# Mutational analysis of a nanobody designed against a Bartonella DUF2293 protein

## The starting design and its pose

The starting design is a nanobody (VHH) modelled against a largely helical site on a DUF2293 domain-containing protein from an unclassified Bartonella. All structures and binding effects described here come from prediction, and none has been measured.

Target sequence: MTTKRNETHSKILTKLFPAIPFIDAEAIKEAVTAKHLRKFPPSIAIWLAAIAYIRHSYTDYDQLRDDGYDRDSALHFVRDSINETLTIWRSSRYLEDDEEQQLI

Starting nanobody: QVKLQESGGGLVQPGESLTLSCAVSVRVPIFLAVGWYRQAPGKQREMVASIVSYGTLYYLDSVKGRFTVSRDNTKNTVKLQMNSLKPEDTAIYYCNAYEVRGGDSYDYWGQGTQVTVSS

The predicted pose of the binder on its target:
């Protein structure tokens, strides 16, 4: 049952992040099996797991929150840093500018 | 403590529009994902529309072009504009917010609001 979803996750991850290091890929494949992510389609679950992983591992986001910065401030600070990691992984997707979304 | 409260459901005719609103007790932009799910009787809950990873929009294929998800950061709300409603859109609609912090997951749901499109 979960084996087919895991195979789908692995295929999506490899396609989305062609240059992802092995260690990071294995961490995301484990993280994406979390119960709360099952409500998302596989492609969204992988993306969310990847962004949460990068934010935790390659930015100061969690430390900023632990130090008492509000969530808006911490997030704004790290968006460019997340996109830097995505660039290194040769991702086909990046975080979008919040200002463009406010025009919707 | 995060609370989500849906409103705007009701009974409508095919082709009509509804706007669902989700009031969030904290500032919305910081969730990793916020959006709308629906569950029809005898069916599994399915994602309808989401704002993902700080702004990327995702839609269920059957609602694309008819539904629009948006957020109003000044009023801490997430909205679902539903146009050209069809009987198959009949369901309970739930607001959801998802976040991860320090390895812990946080998943928040509203109570749901009924949308009924008469056949």
């Amino acid at each position: 049952m979960t084996t087919k979803r895991n195979e789908t996750h692995s295929k999506i991850l490899t396609k989305l992040f062609p240059a992802i290091p092995f260690i990071d890929a294995e961490a995301i494949k484990e993280a994406v099996t979390a119960k709360h992510l099952r409500k998302f389609p596989p492609s969204i679950a992988i993306w969310l797991a990847a962004i949460a992983y990068i934010r935790h591992s390659y930015t100061d986001y969690d430390q900023l929150r632990d130090d008492g910065y509000d969530r808006d401030s911490a997030l704004h600070f790290v968006r460019d840093s997340i996109n830097e990691t995505l660039t290194i992984w040769r991702s086909s997707r990046y975080l979008e500018d919040d200002e463009e979304q406010q025009l919707i | 403590q995060v609370k989500l409260q849906e409103s705007g459901g009701g009974l409508v005719q095919p082709g009509e529009s509804l706007t669902l609103s989700c009031a969030v007790s904290v500032r919305v932009p910081i969730f990793l994902a916020v959006g709308w799910y629906r569950q029809a009787p005898g069916k599994q809950r399915e994602m309808v529309a989401s704002i993902v990873s700080y702004g990327t929009l995702y839609y269920l294929d059957s609602v694309k072009g008819r539904f629009t998800v948006s957020r109003d950061n000044t009023k801490n709300t997430v909205k679902l504009q539903m146009n050209s409603l069809k009987p198959e859109d009949t369901a309970i609609y739930y607001c959801n917010a998802y976040e991860v912090r320090g390895g812990d997951s946080y998943d928040y749901w509203g109570q749901g609001t009924q949308v009924t499109v008469s056949s």

Residues are numbered sequentially along each chain, without an antibody numbering scheme. The nanobody surrounds the target's loop residue F40 with A33 from CDR1, M47 from the framework and Y98 from CDR3. M47 also reaches the target's P41, Y98 lies against its H36, and D107 in CDR3 forms a salt bridge with its K39.

Nearby, the nanobody's L32, V52 and Y58 share a hydrophobic helical surface formed by the target's I44 and L48. Further along, Y54 in CDR2 rests among the target's I51, L75 and L95 and hydrogen-bonds to its R55. Each trial mutates the best design so far, called the incumbent, and is compared with it.

## Trial 1: Y54M

With Y54M in CDR2, the nanobody is predicted to bind more tightly. Methionine gives up the target's I51 and the hydrogen bond to R55, keeps L75 and L95, and reaches R79 and I82. The pose shifts, drawing the nanobody's V52 away from the target's I44. A flexible nonpolar chain may fit this patch better in the new orientation. The variant becomes the incumbent.

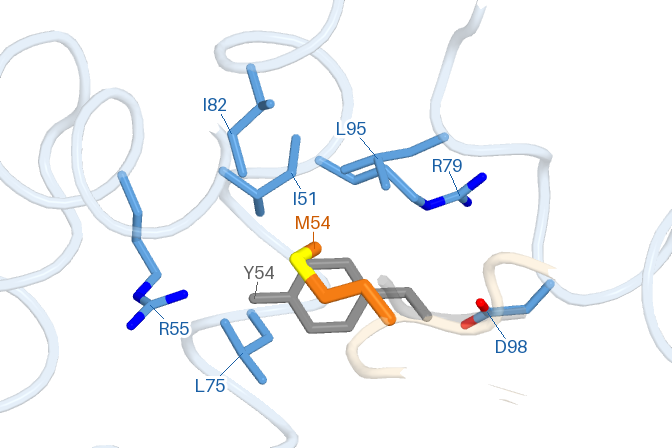
Y54M is shown with the old side chain in gray, the new one in orange and target residues, including I51, R55, L75, R79, I82 and L95, in blue. Throughout, dashed lines are the polar contacts of just the one model drawn; the text counts only contacts that most of the models share.

## Trial 2: L32Y + V52I

The calculation favors L32Y in CDR1 combined with V52I in CDR2. Tyrosine retains the leucine's contacts with the target's F40 and L48 and adds H36, while isoleucine extends from L48 to F40. Both larger side chains plausibly fill space around the target's phenylalanine, although their contributions cannot be separated.

The pose moves again. The nanobody's M54 trades the target's R79 for I51, its T56 trades R93 for I44 and L48, and its M47 leaves P41. Both mutations are carried forward.

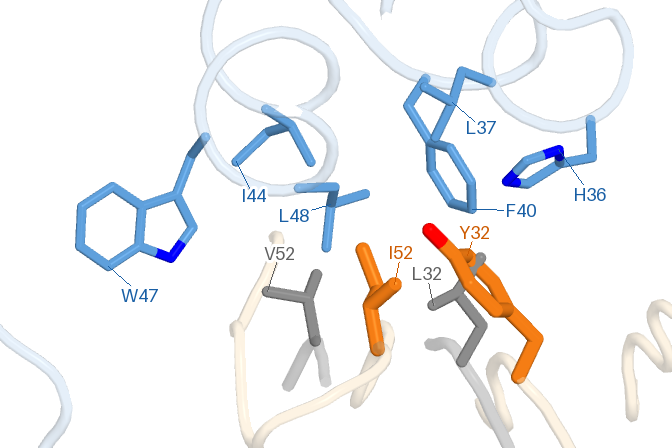
L32Y + V52I is shown with target residues including H36, F40, I44 and L48.

## Trial 3: S53G + D107G

Pairing S53G in CDR2 with D107G in CDR3 is strongly disfavored. In the incumbent, S53 hydrogen-bonds to the target's R71 and D107 pairs with its K39. Glycine can supply neither side-chain interaction and may also loosen the loops. The variant cannot be placed reliably on the target, and the result does not show which mutation matters more. Neither is kept.

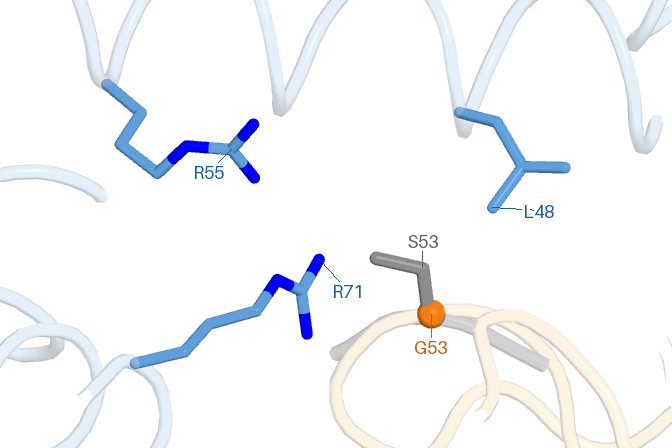
S53G is laid onto the incumbent's pose beside the target's L48, R55 and R71.

## Trial 4: D107W

D107W alone, in CDR3, is predicted to bind far more weakly. A bulky, neutral indole replaces the carboxylate that faces the target's K39, and no dependable pose emerges. Since both variants lacking this aspartate fare badly, the salt bridge is probably important, though crowding by tryptophan may contribute. D107 stays.

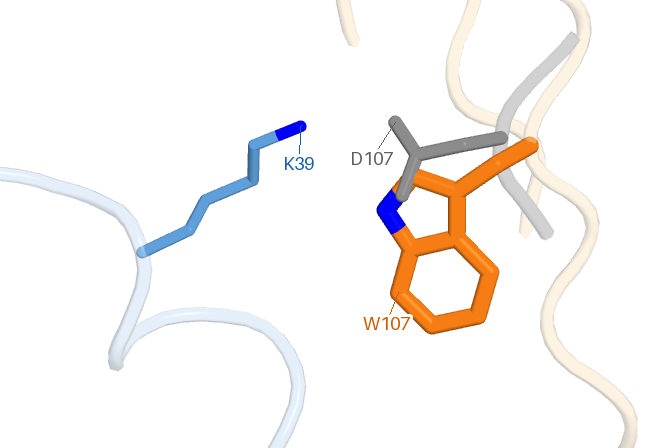
D107W is laid onto the incumbent's pose beside the target's K39.

## Trial 5: M54Y

M54Y, which returns tyrosine to CDR2, is favored by the calculation. Methionine contacts the target's I51, L75 and L95. The ring keeps I51 and L75, lets go of L95, adds L48, A52 and R55, and restores the hydrogen bond to R55. The nanobody's T56 meanwhile loses the target's L48.

This reverses the preference seen in trial 1, but the nanobody now carries Y32 and I52 and sits differently. Those changes probably let the ring lie better along the target's helix, so the preferred residue depends on its surroundings. Y54 joins the incumbent.

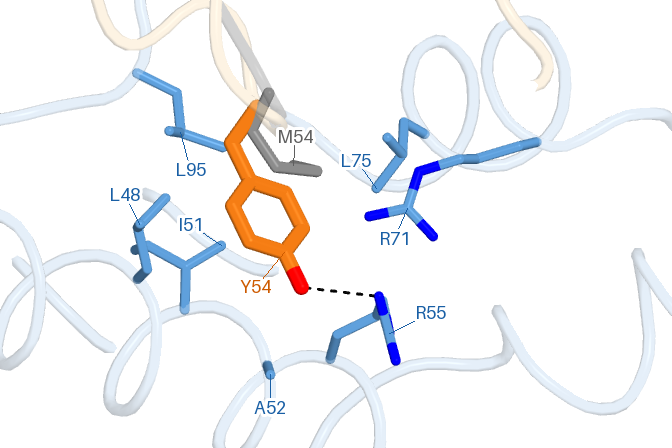
M54Y is shown with target residues including L48, I51, A52, R55 and L75.

## Trial 6: R27M + Y32I

Predicted binding is much weaker with the CDR1 pair R27M + Y32I. Position 27 makes no persistent contact with the target as either residue. At position 32, the shorter, branched isoleucine holds only the target's F40, losing H36 and L48, and the framework's Y37 loses its hydrogen bond to the target's K39.

New contacts, from the nanobody's I52, Y54 and R71 to the target's I44, L95 and L103 respectively, do not compensate. Losing the ring is the likelier cause, but an indirect effect of R27M remains possible. The incumbent stands.

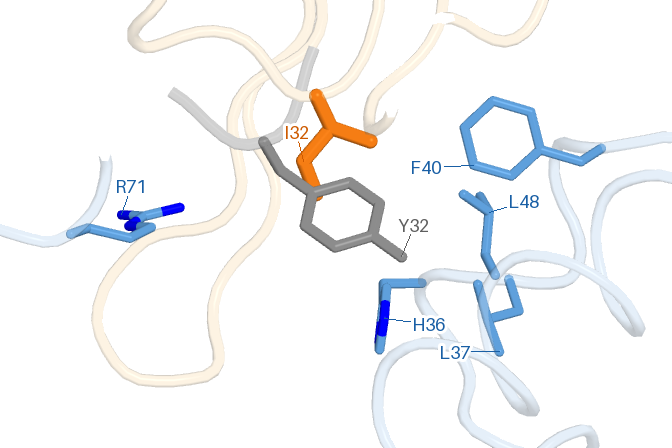
Y32I is shown with target residues including H36, F40 and L48.

## Trial 7: Y54G

The calculation heavily disfavors Y54G in CDR2. The tyrosine's packing and its hydrogen bond to the target's R55 disappear, leaving a glycine that only grazes the target's R71 and L75. As the pose shifts, the nanobody's Y32 loses the target's L48 and its T56 loses a hydrogen bond to W47. A large side chain here appears to steady neighboring contacts as well as making its own, and Y54 is retained.

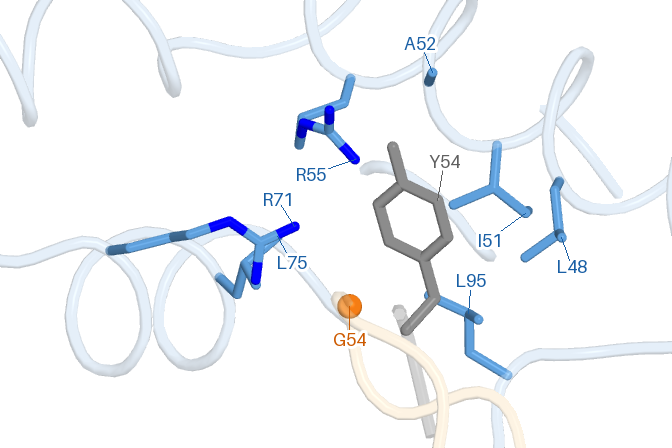
Y54G is shown with target residues including L48, I51, R55, R71 and L75.

## Trial 8: G55S

The CDR2 variant G55S is predicted to bind more weakly. Glycine brushes the target's Q101, whereas serine finds no stable partner. The neighboring Y54 loses the target's L48 and I51, although T56 regains L48. Glycine may allow a backbone turn that seats the tyrosine and that serine adopts less easily. The mutation is dropped.

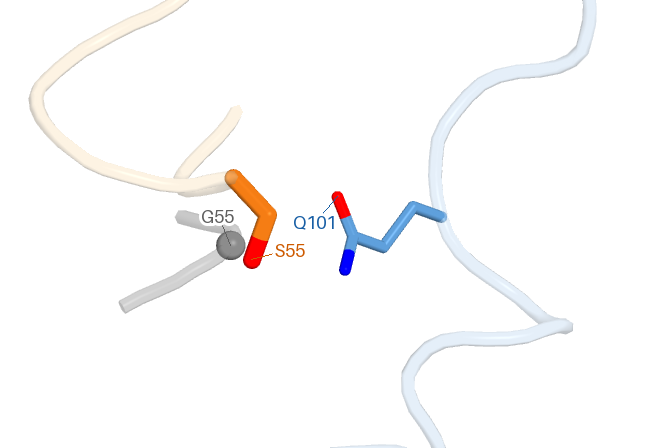
G55S is shown near the target's Q101.

## Trial 9: Y54L + G55E

Y54L + G55E, at adjacent CDR2 positions, is disfavored by the calculation. Leucine abandons the tyrosine's helical patch and hydrogen bond and rests against the target's R71. Glutamate only skims the target's L75 and L95, which are poor partners for a charge.

In the shifted pose, the nanobody's Y32 loses the target's L48, while its T56 gains L48 and its Y37 packs against K39. Both positions have proved sensitive on their own, so either mutation could be responsible. Neither is adopted.

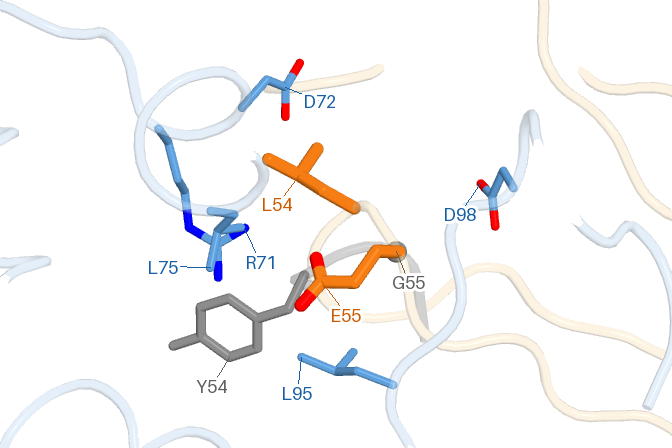
Y54L + G55E is shown with the old binder laid onto the new pose, near target residues including R71, L75 and L95.

## Trial 10: Y58L + Y98Q

Combining Y58L in CDR2 with Y98Q in CDR3 leads to far weaker predicted binding. In the incumbent, Y58 covers the target's P41 and I44, while Y98 lies against H36, K39 and F40 and hydrogen-bonds to the H36 backbone. The variant's placement is too uncertain to assign new contacts. Leucine and glutamine presumably cannot replace the broad ring surfaces, though their separate costs are unknown. Both tyrosines remain.

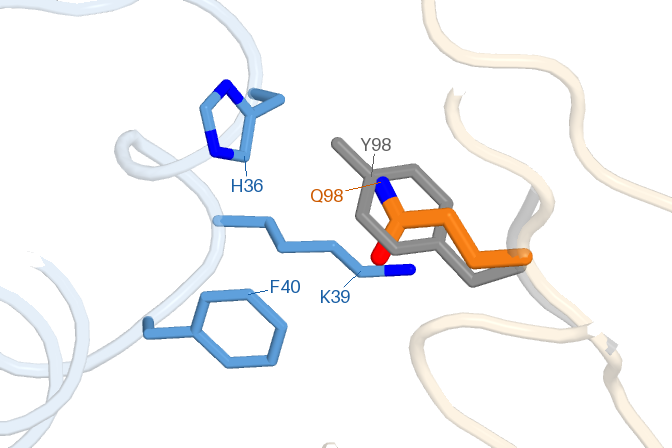
Y98Q is laid onto the incumbent's pose beside the target's H36, K39 and F40.

## Trial 11: Y32F

Y32F in CDR1 leaves predicted binding essentially unchanged. Phenylalanine preserves the contacts with the target's H36, F40 and L48 and also touches L37. The hydroxyl therefore seems dispensable, with the ring doing the useful work. Without a clear gain, the incumbent keeps Y32.

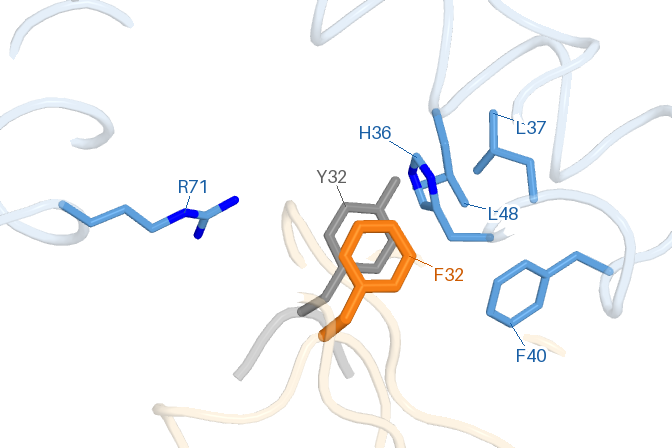
Y32F is shown with target residues including H36, L37, F40 and L48.

## Trial 12: Y32H + Y98W

Y32H in CDR1 together with Y98W in CDR3 is strongly disfavored. Both original tyrosines contact the target's H36 and F40, and the variant yields no trustworthy pose. Histidine is smaller and more polar, so it may suit the target's F40 and L48 poorly. Tryptophan is bulkier and may be unable to reproduce the hydrogen bond to the H36 backbone. Aromatic character alone is evidently not enough for at least one of these positions, and the pair is discarded.

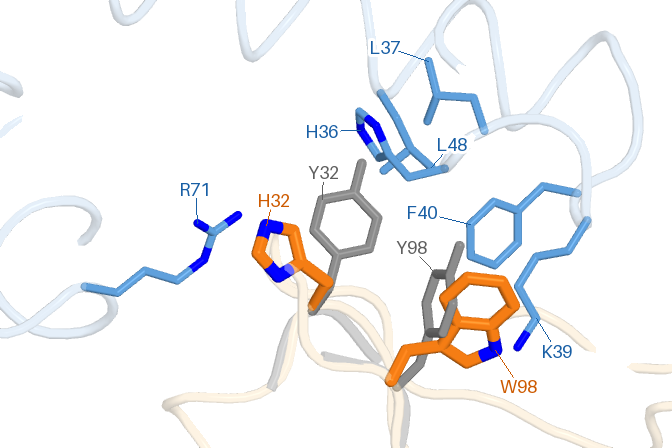
Y32H + Y98W is laid onto the incumbent's pose near target residues including H36, K39, F40 and L48.

## Trial 13: S53A + S105T

The nanobody carrying S53A in CDR2 and S105T in CDR3 is predicted to bind more tightly. Alanine gives up the serine's hydrogen bond to the target's R71 and lightly touches L48. Threonine turns a glancing contact with the target's H36 into firmer packing, plausibly through its added methyl group.

Neither mutation is isolated, but the hydrogen bond from position 53 is dispensable in this setting. That adds to the suspicion that D107G drives the loss in trial 3. Both mutations enter the incumbent.

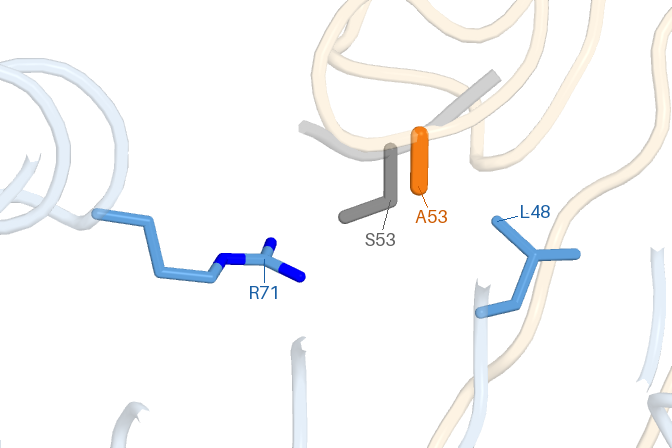
S53A is shown with the target's L48 and R71.

## Trial 14: A33G + I52Y

The calculation goes sharply against A33G in CDR1 paired with I52Y in CDR2. The incumbent's A33 and I52 both contact the target's F40, and I52 also meets L48. The variant has no reliable pose. Glycine removes a methyl group, while tyrosine may overfill a space suited to smaller aliphatic chains, and either could disturb the fit around F40. The incumbent is unchanged.

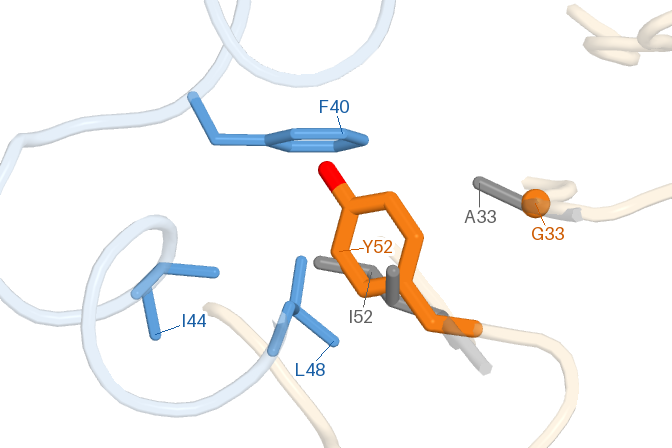
A33G + I52Y is laid onto the incumbent's pose beside the target's F40, I44 and L48.

## Trial 15: L57M

Weaker binding is predicted for L57M in CDR2. Leucine makes only marginal contact with the target's I44 and R93, and methionine retains just the light touch on I44. Elsewhere, the nanobody's Y58 gains packing against the target's I44 and its N96 gains a hydrogen bond to K39. These contacts do not explain the decline. L57 is kept.

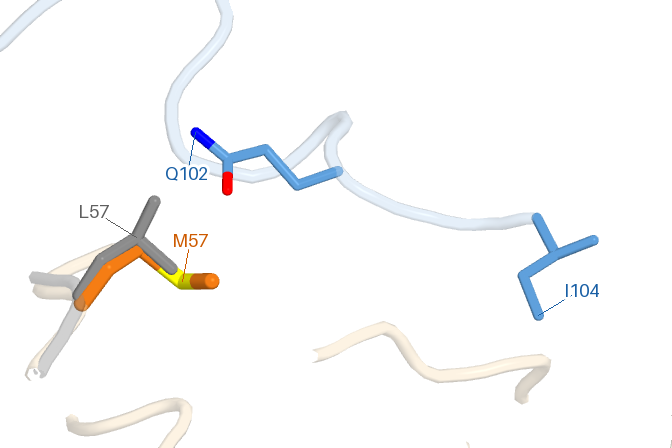
L57M is shown near the target's Q102 and I104.

## Trial 16: A53N + N96L

A53N in CDR2 plus N96L in CDR3 is predicted to bind much more weakly. The original residues make only light contact, A53 with the target's L48 and N96 with its K39, yet the variant cannot be positioned with confidence. Asparagine may bring an unsatisfied polar group near the target's leucine, and leucine may crowd the polar surroundings of its lysine. The causes cannot be separated, and neither mutation is retained.

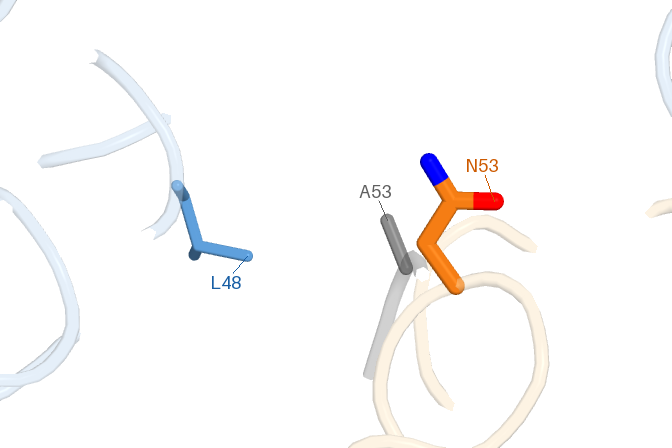
A53N is laid onto the incumbent's pose beside the target's L48.

## The final design

The best design overall comes from trial 13 and differs from the start by L32Y + V52I + S53A + S105T, with tyrosine restored at position 54. It is predicted to bind far more tightly than the starting nanobody, and its interface is modelled with confidence.

Final nanobody: QVKLQESGGGLVQPGESLTLSCAVSVRVPIFYAVGWYRQAPGKQREMVASIIAYGTLYYLDSVKGRFTVSRDNTKNTVKLQMNSLKPEDTAIYYCNAYEVRGGDTYDYWGQGTQVTVSS

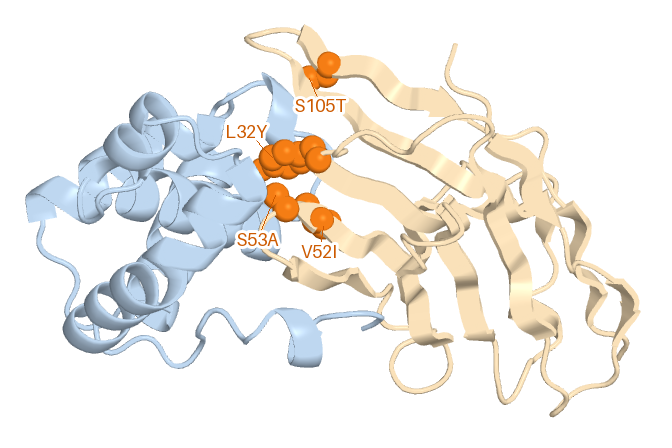
The final complex is shown with the target in pale blue, the nanobody in pale orange and the side chains that differ from the start as orange spheres.

## What the predictions favor for this target

The predictions favor close, nonpolar packing around the target's H36, F40 and L48. Nanobody position 32 suits tyrosine or phenylalanine, which span this surface. A33, M47, I52 and Y98 complete the enclosure of the target's F40, while V100 and T105 meet its H36. The target's K39 is best served by an acidic partner at position 107, supported by a hydrogen bond from the nanobody's Y37.

Once Y32 and I52 are present, the calculation prefers tyrosine at position 54, where it covers the target's L48, I51 and L75 and hydrogen-bonds to R55. Glycine is preferred at 55 and leucine at 57, and a small residue appears to suit 53. The nanobody's T56 engages the target's I44 and W47, and its Y58 covers P41.

The clearest changes to avoid are stripping the side chain from position 54, exchanging D107 for tryptophan and adding a side chain at 55. Replacing Y58, Y98, A33 or N96, putting isoleucine or histidine at 32, and placing tyrosine at 52 are also suspect, although that evidence comes only from paired mutations. Because the preference at position 54 reverses as its neighbors change, each choice should be reassessed when the pose moves.